# Mutating a minibinder against a HEPN domain protein

The target was a HEPN domain-containing protein from Ignavibacteriales.

Target sequence: MLSLATNRIYYSIFYAISAVSIKDNFSTSKHKKLLGWLYKNYINTDILPKEFGKMIYACFENREKSDYDFLFELTKEEINGYYELAKKFFNAVTKILDV

Starting binder sequence: MYKKKVRKYLAKQANVMKEMSDDYSKFLANGDDKEKRKFIKTAAKNLKSLRKLLKLIIEELDKEEEEEKKK

This is the structural model for those sequences.
Amino acid sequence: MLSLATNRIYYSIFYAISAVSIKDNFSTSKHKKLLGWLYKNYINTDILPKEFGKMIYACFENREKSDYDFLFELTKEEINGYYELAKKFFNAVTKILDV
Amino acid sequence: MYKKKVRKYLAKQANVMKEMSDDYSKFLANGDDKEKRKFIKTAAKNLKSLRKLLKLIIEELDKEEEEEKKK
């Protein structure tokens, strides 16, 4: 159950960042490059809090662990953090559409 | 059972992710403004469905913790 959620969180965040980057005329299929773009343009400029950058980086690591360890599970605190991150990205992505 | 509500929503959430992934692929193949906005729309829809999935998981974990403490 929770290992499936790890994949859902990871891909949902990747596609959310992709949606934001496409607004700024940047696109890449390379996940590491997309994360670097987010840091440069949103985390390091304080548009997104640095704690969200940490959570997104951990999400990439947790996806790798989930691929090798079927017993890997997110903590309740991590799930709650990703819930708040999804809320932030939802607001950002829907704001793109409101123009 | 505790997992039933979450398992049901996992299937619904998977359908939203597939719709989003398909729209992203169409955008990559032909990146006009129509396909770009369509992908952005399904990305937002997916984030909404993810939030609901995560909320249901949190509720399930809260129930499990409360029951284990009392037993």
């Amino acid at each position: 159950m929770l290992s499936l959620a790890t994949n859902r969180i990871y891909y949902s965040i990747f596609y959310a960042i992709s949606a934001v980057s496409i607004k700024d005329n940047f696109s890449t299929s390379k996940h590491k490059k997309l994360l670097g773009w987010l840091y440069k343009n949103y985390i390091n400029t304080d548009i997104l809090p640095k704690e969200f950058g940490k959570m997104i980086y951990a999400c990439f690591e947790n996806r790798e662990k989930s691929d090798y360890d079927f017993l890997f599970e997110l903590t309740k605190e991590e799930i709650n953090g990703y819930y708040e991150l999804a809320k932030k990205f939802f607001n950002a992505v829907t704001k793109i559409l409101d123009v | 059972m505790y997992k039933k509500k979450v398992r049901k929503y996992l299937a619904k959430q998977a359908n939203v992710m597939k719709e989003m992934s398909d729209d992203y692929s169409k955008f990559l193949a032909n990146g006009d403004d129509k396909e770009k906005r369509k992908f952005i729309k399904t990305a937002a829809k997916n984030l909404k469905s993810l939030r609901k999935l995560l909320k249901l998981i949190i509720e399930e974990l809260d129930k499990e913790e409360e029951e284990e403490k009392k037993k």

Every structure here was computed rather than measured, and each verdict on binding is a prediction from scoring a modeled interface.

## 1. Phe39Trp

Phe39Trp, in the binder's second helix, was predicted to weaken binding sharply. Phenylalanine had nestled against Tyr15, Ser18, Ala19 and Ile22 on a target helix. With tryptophan, the binder could not be placed reliably, so its new contacts are unknown, though the larger ring may have outgrown the site. The starting design remained the running best.

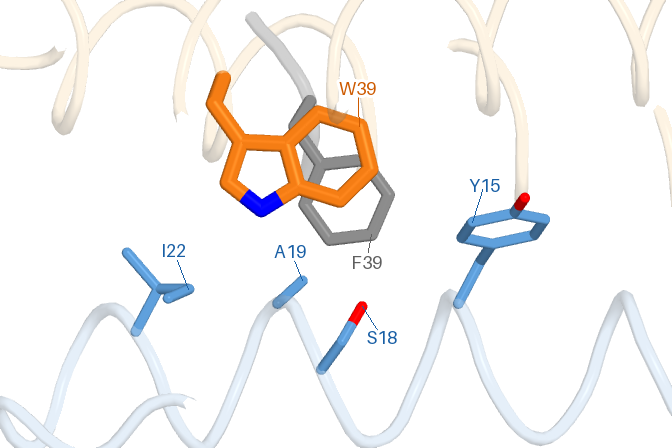
Phe39Trp beside target Tyr15, Ser18, Ala19 and Ile22, with the old side chain in gray, the new one in orange and target residues in blue. The close-ups each come from a single predicted structure, whose polar contacts are dashed; the text follows the consensus of the predictions, so the two can differ.

## 2. Arg37Glu and Glu65Asn

With Arg37Glu and Glu65Asn, both in helix 2, predicted affinity was about unchanged. Arg37 had leaned on target Leu97 and hydrogen-bonded to its backbone, while glutamate held no lasting contact. Asn65 only grazed target Lys76, Glu65's former salt-bridge partner. New hydrogen bonds from binder Lys36 to the target may have offset these losses. Neither mutation was kept.

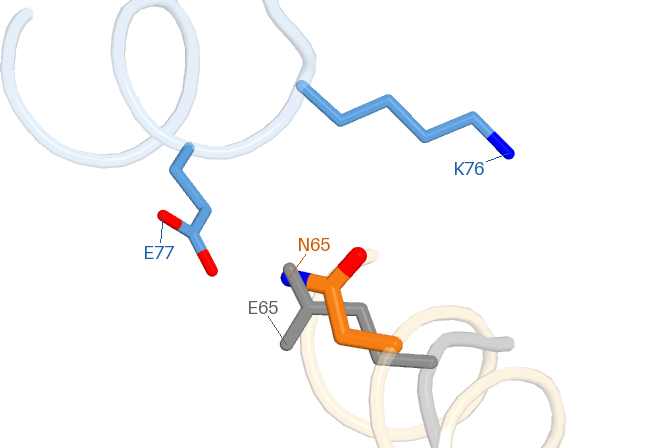
Glu65Asn near target Lys76 and Glu77, with the old binder overlaid on the new pose.

## 3. Lys3Phe and Arg37Tyr

Pairing Lys3Phe, in the binder's N-terminal loop, with Arg37Tyr gave a comparable predicted binder. Phe3 reached target Met1, where lysine had made no persistent contact, while Tyr37 gave up arginine's hold on target Leu97. That hold had now vanished in two variants without a net cost, suggesting it was dispensable. The running best stood.

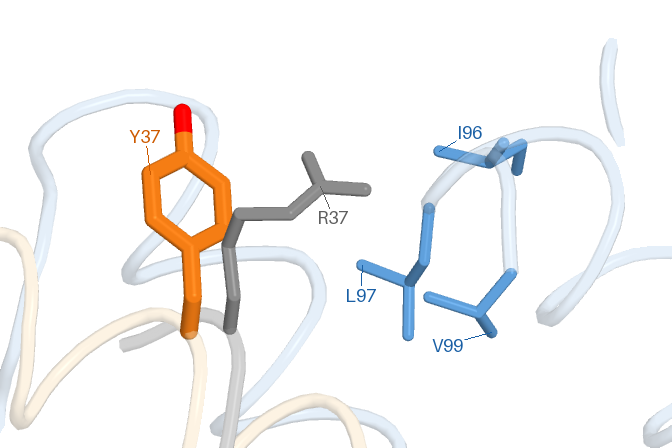
Arg37Tyr with target Ile96, Leu97 and Val99.

## 4. Ala44Val and Leu54Val

Predicted binding was weaker with Ala44Val and Leu54Val, both in helix 2. Position 44 traded target Phe90 for Leu97. Leu54 had lain among target Ile9, Ile79, Tyr82 and Tyr83, and the shorter valine retained only Ile9 and Tyr83. Thinner hydrophobic packing could explain the decline, as could valine's poor fit to helices, but neither mutation was tested alone. Both were dropped.

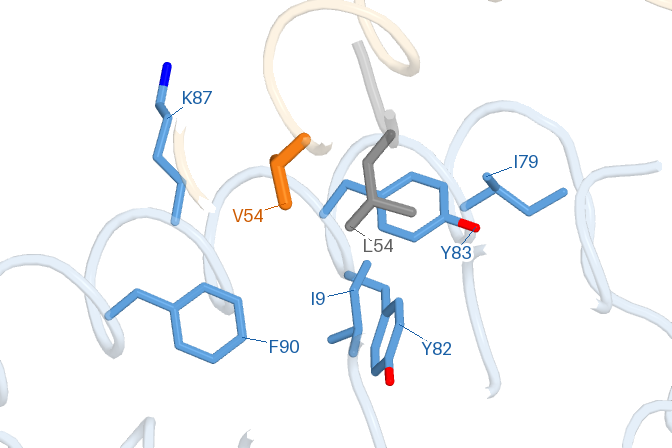
Leu54Val among target Ile9, Ile79, Tyr82, Tyr83, Lys87 and Phe90.

## 5. Arg51Leu

Arg51Leu, in helix 2, left predicted affinity essentially where it was. Arginine had rested against target Tyr83, Ala86 and Lys87, and leucine settled against Lys87 and Phe90. Arginine's long hydrocarbon stem can act as a nonpolar surface, which may be why leucine could stand in for it. The starting design stayed ahead of any adoption, and Arg51 remained.

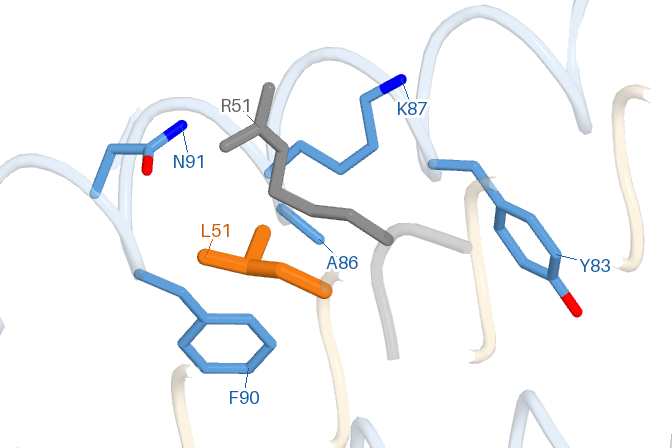
Arg51Leu alongside target Tyr83, Ala86, Lys87, Phe90 and Asn91.

## 6. Ala43Tyr

The Ala43Tyr variant, also in helix 2, was a much poorer predicted binder. Alanine had just brushed target Tyr15 and Ala19, whereas tyrosine pressed against those and Ala16, Val93 and Leu97. Its neighbors lost out: binder Ile40 left target Leu97, and binder Leu47 left target Ala16. The ring probably acted as a wedge where the helices needed to sit close, so extra contacts did not mean a better fit. Alanine stayed.

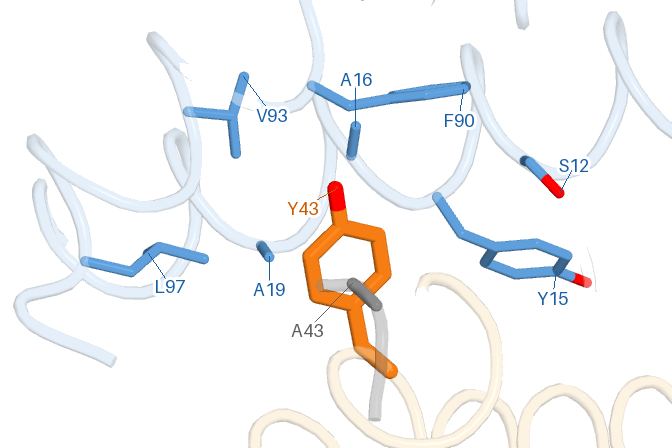
Ala43Tyr amid target Tyr15, Ala16, Ala19, Val93 and Leu97.

## 7. Gln13Leu

Predicted affinity decreased steeply with Gln13Leu, in the binder's first helix. Glutamine had hydrogen-bonded to target Arg8, which a leucine side chain cannot do. Leucine met target Ile9 instead, the pose shifted, and the backbone of binder Leu10 also lost its hydrogen bond to Arg8. These polar links seem to have helped hold the binder in register. The mutation was discarded.

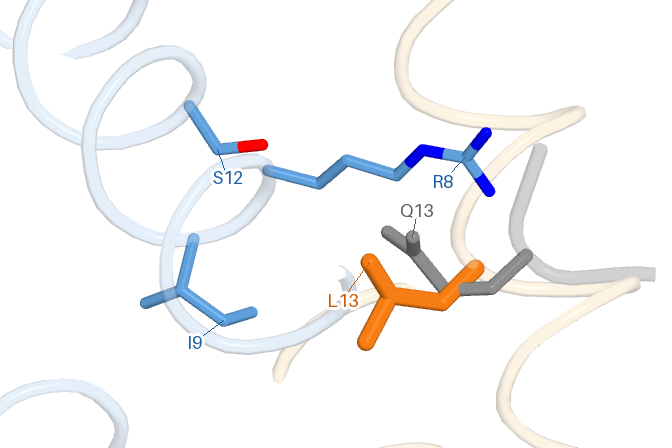
Gln13Leu near target Arg8, Ile9 and Ser12.

## 8. Lys41Asn and Ile58Val

Lys41Asn and Ile58Val, both in helix 2, together made little difference to predicted binding. Lys41 had lain against target Leu97, while asparagine only skimmed Val99. Position 58 moved from target Ile79 and Asn80 to Tyr83, so the smaller hydrophobic side chain still found a partner. Neither mutation was carried forward.

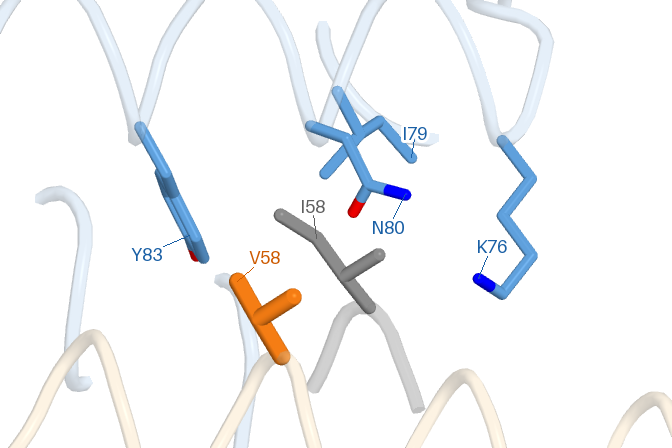
Ile58Val with target Lys76, Ile79, Asn80 and Tyr83.

## 9. Lys55Asp

Lys55Asp, in helix 2, was predicted to strengthen binding. Lysine had made only glancing contact with target Tyr83, but aspartate formed a salt bridge with target Lys87. Reversing the charge plausibly turned an unhelpful neighbor of that lysine into a partner.

Contacts elsewhere rearranged too. Binder Tyr24 gained target Phe14, binder Lys36 hydrogen-bonded to target Asn25, and binder Ala44 and Lys48 left target Phe90. Those changes had also appeared in variants that did not improve, so the salt bridge was the likelier cause. This variant became the running best.

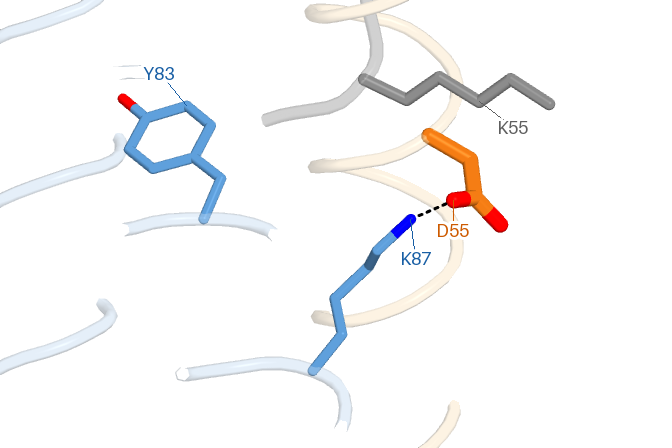
Lys55Asp beside target Tyr83 and Lys87.

## 10. Tyr2Gln

Tyr2Gln, in the binder's N-terminal loop, scored about level with the new running best. Neither tyrosine nor glutamine engaged the target consistently, so there was probably little to gain or lose. Tyr2 was retained.

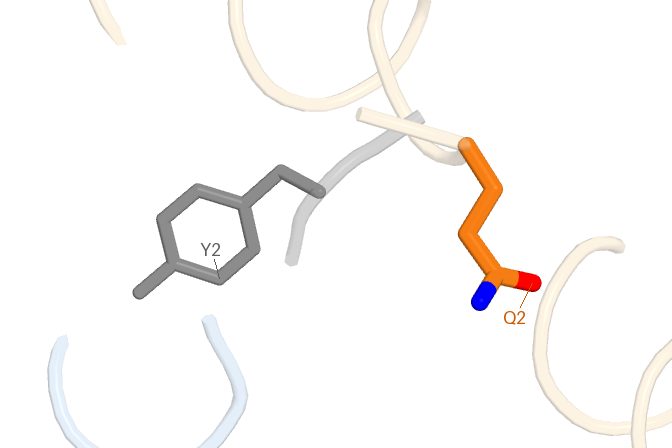
Tyr2Gln with the old binder overlaid on the new pose and no target residue close enough to draw.

## 11. Tyr24Leu

Predicted binding was far weaker with Tyr24Leu, in helix 1. Tyrosine's ring had spanned target Phe14, Tyr15 and Ile22, while leucine hardly reached Tyr15 and Ile22. Binder Phe39 also lost target Tyr15, and the hydrogen bonds from binder Gln13 to target Arg8 and binder Asn46 to target Ser12 disappeared. The broad ring apparently supported more of the interface than its own patch. The running best was unchanged.

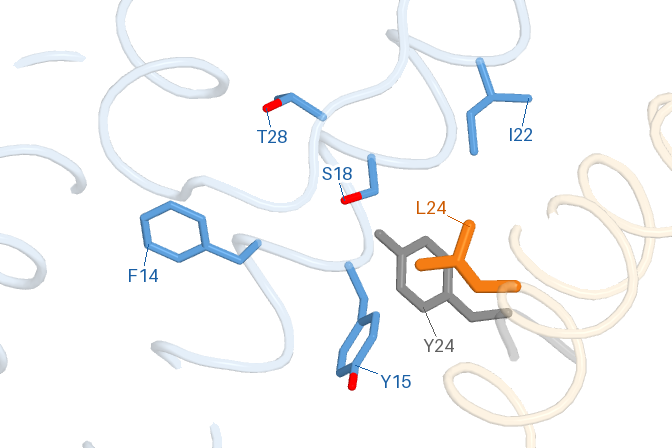
Tyr24Leu with target Phe14, Tyr15, Ser18, Ile22 and Thr28.

## 12. Leu54Arg and Ile58Val

The combination of Leu54Arg and Ile58Val was markedly inferior by the score. In the running best, Leu54 touched target Ile9, Tyr83 and Lys87. Arginine kept Tyr83 and formed a salt bridge with Glu84, but abandoned Ile9. Val58 lost target Tyr83 and merely grazed Asn80.

Ile58Val had been tolerated in variant 8, so suspicion falls on the arginine, although the backgrounds differed. The salt bridge seemingly could not repay the lost hydrophobic packing. Both mutations were set aside.

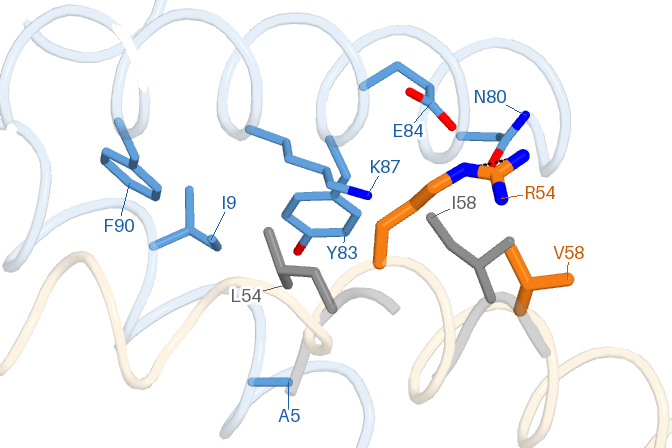
Leu54Arg and Ile58Val with target Ile9, Asn80, Tyr83, Glu84 and Lys87.

## 13. Leu10Tyr and Leu50Met

Predicted affinity increased with Leu10Tyr in helix 1 and Leu50Met in helix 2. Tyr10 preserved the backbone hydrogen bond to target Arg8, added packing against Leu4 and Arg8, and hydrogen-bonded to the Leu4 backbone. A ring tipped with a hydroxyl can offer both surface and a polar link. Flexible Met50 kept leucine's target partners, Arg8, Ile9 and Phe90, while binder Leu54 gained Phe90.

The visible changes were greater at position 10, but the credit cannot be divided. Both mutations joined Lys55Asp in the running best.

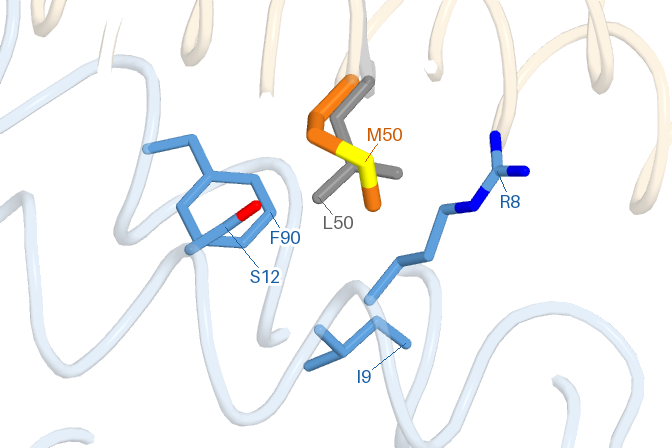
Leu50Met among target Arg8, Ile9, Ser12 and Phe90.

## 14. Asn46Leu and Asp55Trp

Asn46Leu with Asp55Trp, both in helix 2, yielded a poorer predicted binder. Leu46 lay against target Ser12 and Tyr15 but could not reproduce asparagine's hydrogen bond to Ser12. Trp55 scarcely met target Lys87, ending the salt bridge, and binder Ser21 lost its hydrogen bond to target Tyr15. Either swap of a matched polar group for a hydrophobic one could have been responsible. Neither was kept.

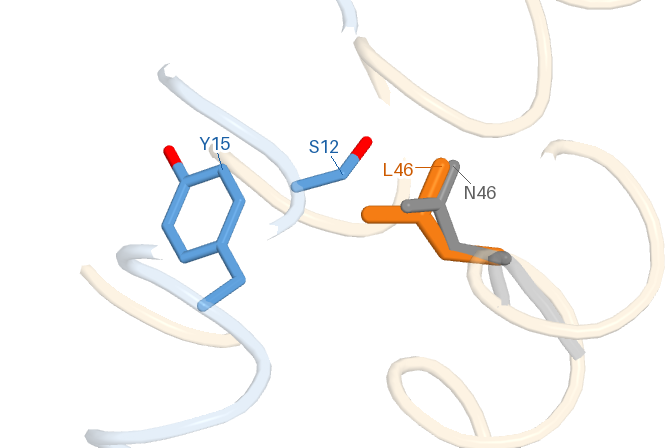
Asn46Leu next to target Ser12 and Tyr15.

## 15. Leu54Phe and Leu61Pro

Together, Leu54Phe and Leu61Pro were predicted to weaken binding. Phe54 retained leucine's target partners, Ile9, Tyr83, Lys87 and Phe90, and added Ala86. Farther along helix 2, Pro61 lost leucine's contacts with target Leu2 and Tyr83. Proline lacks the backbone hydrogen a helix relies on, making it a plausible culprit, though crowding by phenylalanine cannot be excluded. Both leucines stayed.

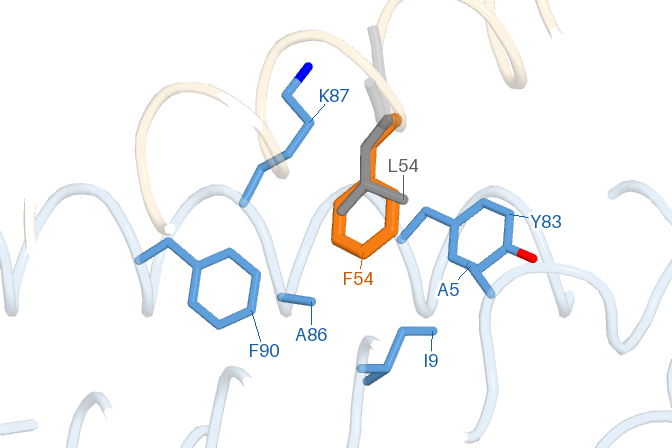
Leu54Phe among target Ile9, Tyr83, Ala86, Lys87 and Phe90.

## 16. Tyr2Phe and Leu47Ile

Predicted binding held roughly steady with Tyr2Phe and Leu47Ile. Phe2 reached target Met1 and Leu2, where tyrosine had no stable contact. In helix 2, Ile47 touched target Ala16, Phe90 and Val93 just as leucine had, suggesting that this hydrophobic patch accepted either shape. The pair was not adopted.

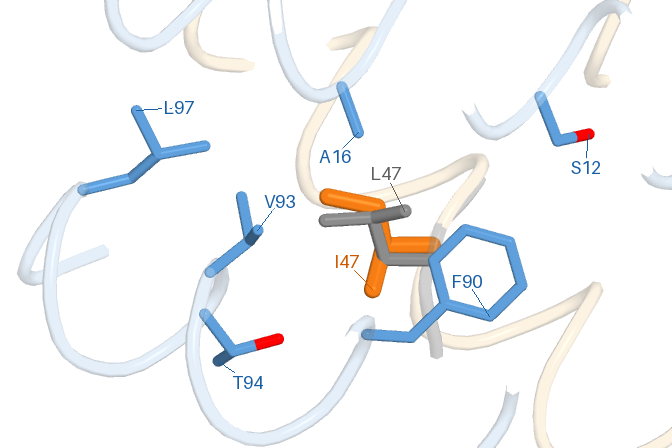
Leu47Ile with target Ala16, Phe90, Val93, Thr94 and Leu97.

## 17. Gln13Asn

The Gln13Asn variant was neither a better nor a poorer predicted binder. The shorter amide still hydrogen-bonded to target Arg8. Set beside the steep drop with leucine in variant 7, this suggests that hydrogen bonding mattered more here than side-chain length. The running best kept glutamine.

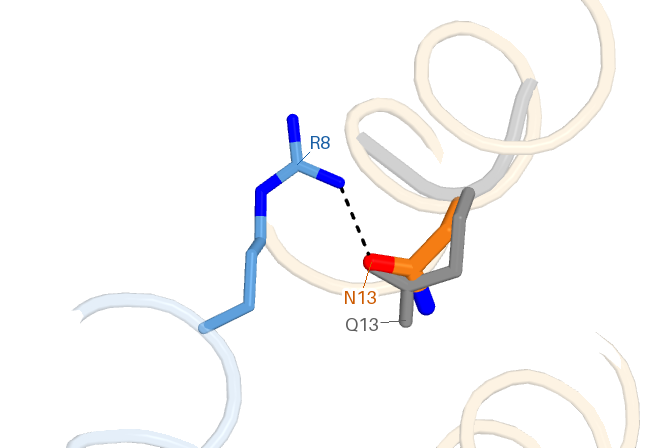
Gln13Asn beside target Arg8.

## 18. Tyr2Trp

Tyr2Trp produced no appreciable change in predicted affinity. Unlike tyrosine, tryptophan settled against target Met1 and Leu2, and binder Tyr10 switched its hydrogen bond from the target's Leu4 backbone to that of Met1. The added contacts brought no benefit, perhaps because chain ends tend to be mobile. Tyrosine stayed.

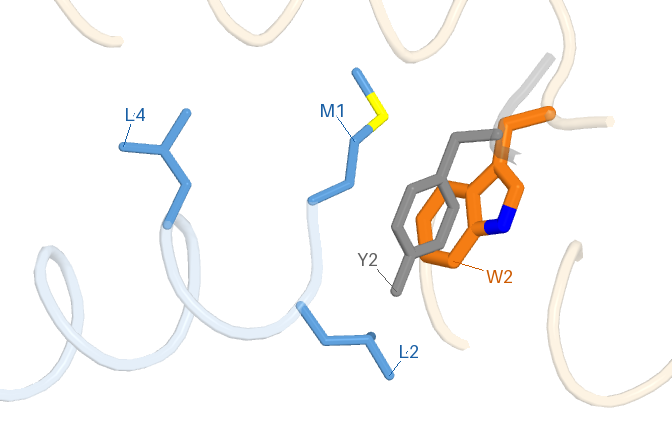
Tyr2Trp near target Met1, Leu2 and Leu4.

## 19. Met20Ala

With Met20Ala, in helix 1, predicted binding was about the same. Methionine had rested on target Tyr15, which alanine hardly reached. Neighboring binder Ser21 picked up packing against that ring, possibly making up the difference. The mutation was not carried forward.

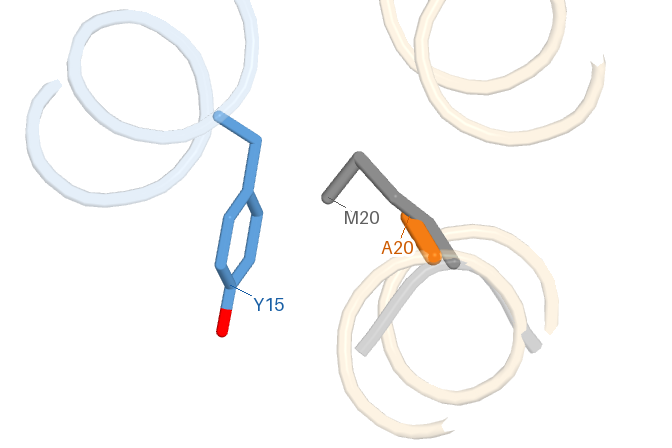
Met20Ala beside target Tyr15.

## The final design and what the target wants

The overall best was variant 13, carrying Leu10Tyr, Leu50Met and Lys55Asp. It was a better predicted binder than the starting design, and its interface was modeled with confidence.

Final binder sequence: MYKKKVRKYYAKQANVMKEMSDDYSKFLANGDDKEKRKFIKTAAKNLKSMRKLLDLIIEELDKEEEEEKKK

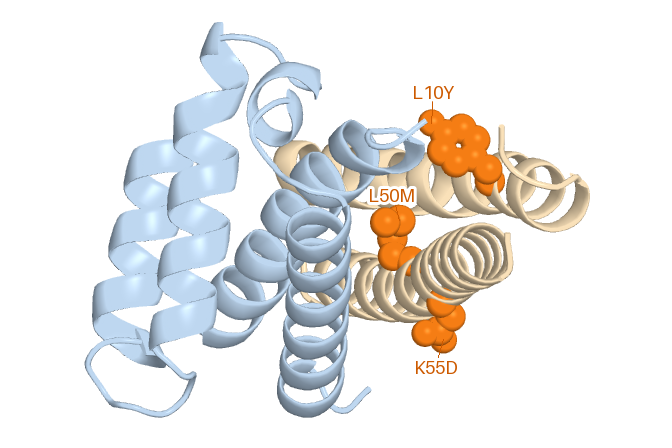
The whole final complex, with the target in pale blue, the binder in pale orange and side chains that differ from the start as orange spheres.

The predictions favor well-fitted aromatic rings around target Tyr15 and Ile22: tyrosine at binder position 24 and phenylalanine at 39, with a small residue at 43. Along helix 2, they favor medium-sized hydrophobic side chains at 47, 50 and 54, covering target Ile9, Ala16, Tyr83, Phe90 and Val93. Leucine or isoleucine served at 47, while every variant that replaced Leu54 fared worse, though always with a second mutation.

They also favor specific polar partners: an amide at binder position 13 for target Arg8 and aspartate at 55 for target Lys87. Evidence from paired mutations supports keeping Asn46 for target Ser12, and using Tyr10 together with Met50. Binder positions 2, 20, 37 and 51 tolerated the changes tried.

The predictions argue against adding bulk at 39 or 43, replacing the ring at 24 with leucine, or removing the hydrogen bond at 13. Less certainly, they discourage a charge at 54 and proline within helix 2. In these models, a side chain that suited its site in size and chemistry counted for more than one that simply touched more of the target.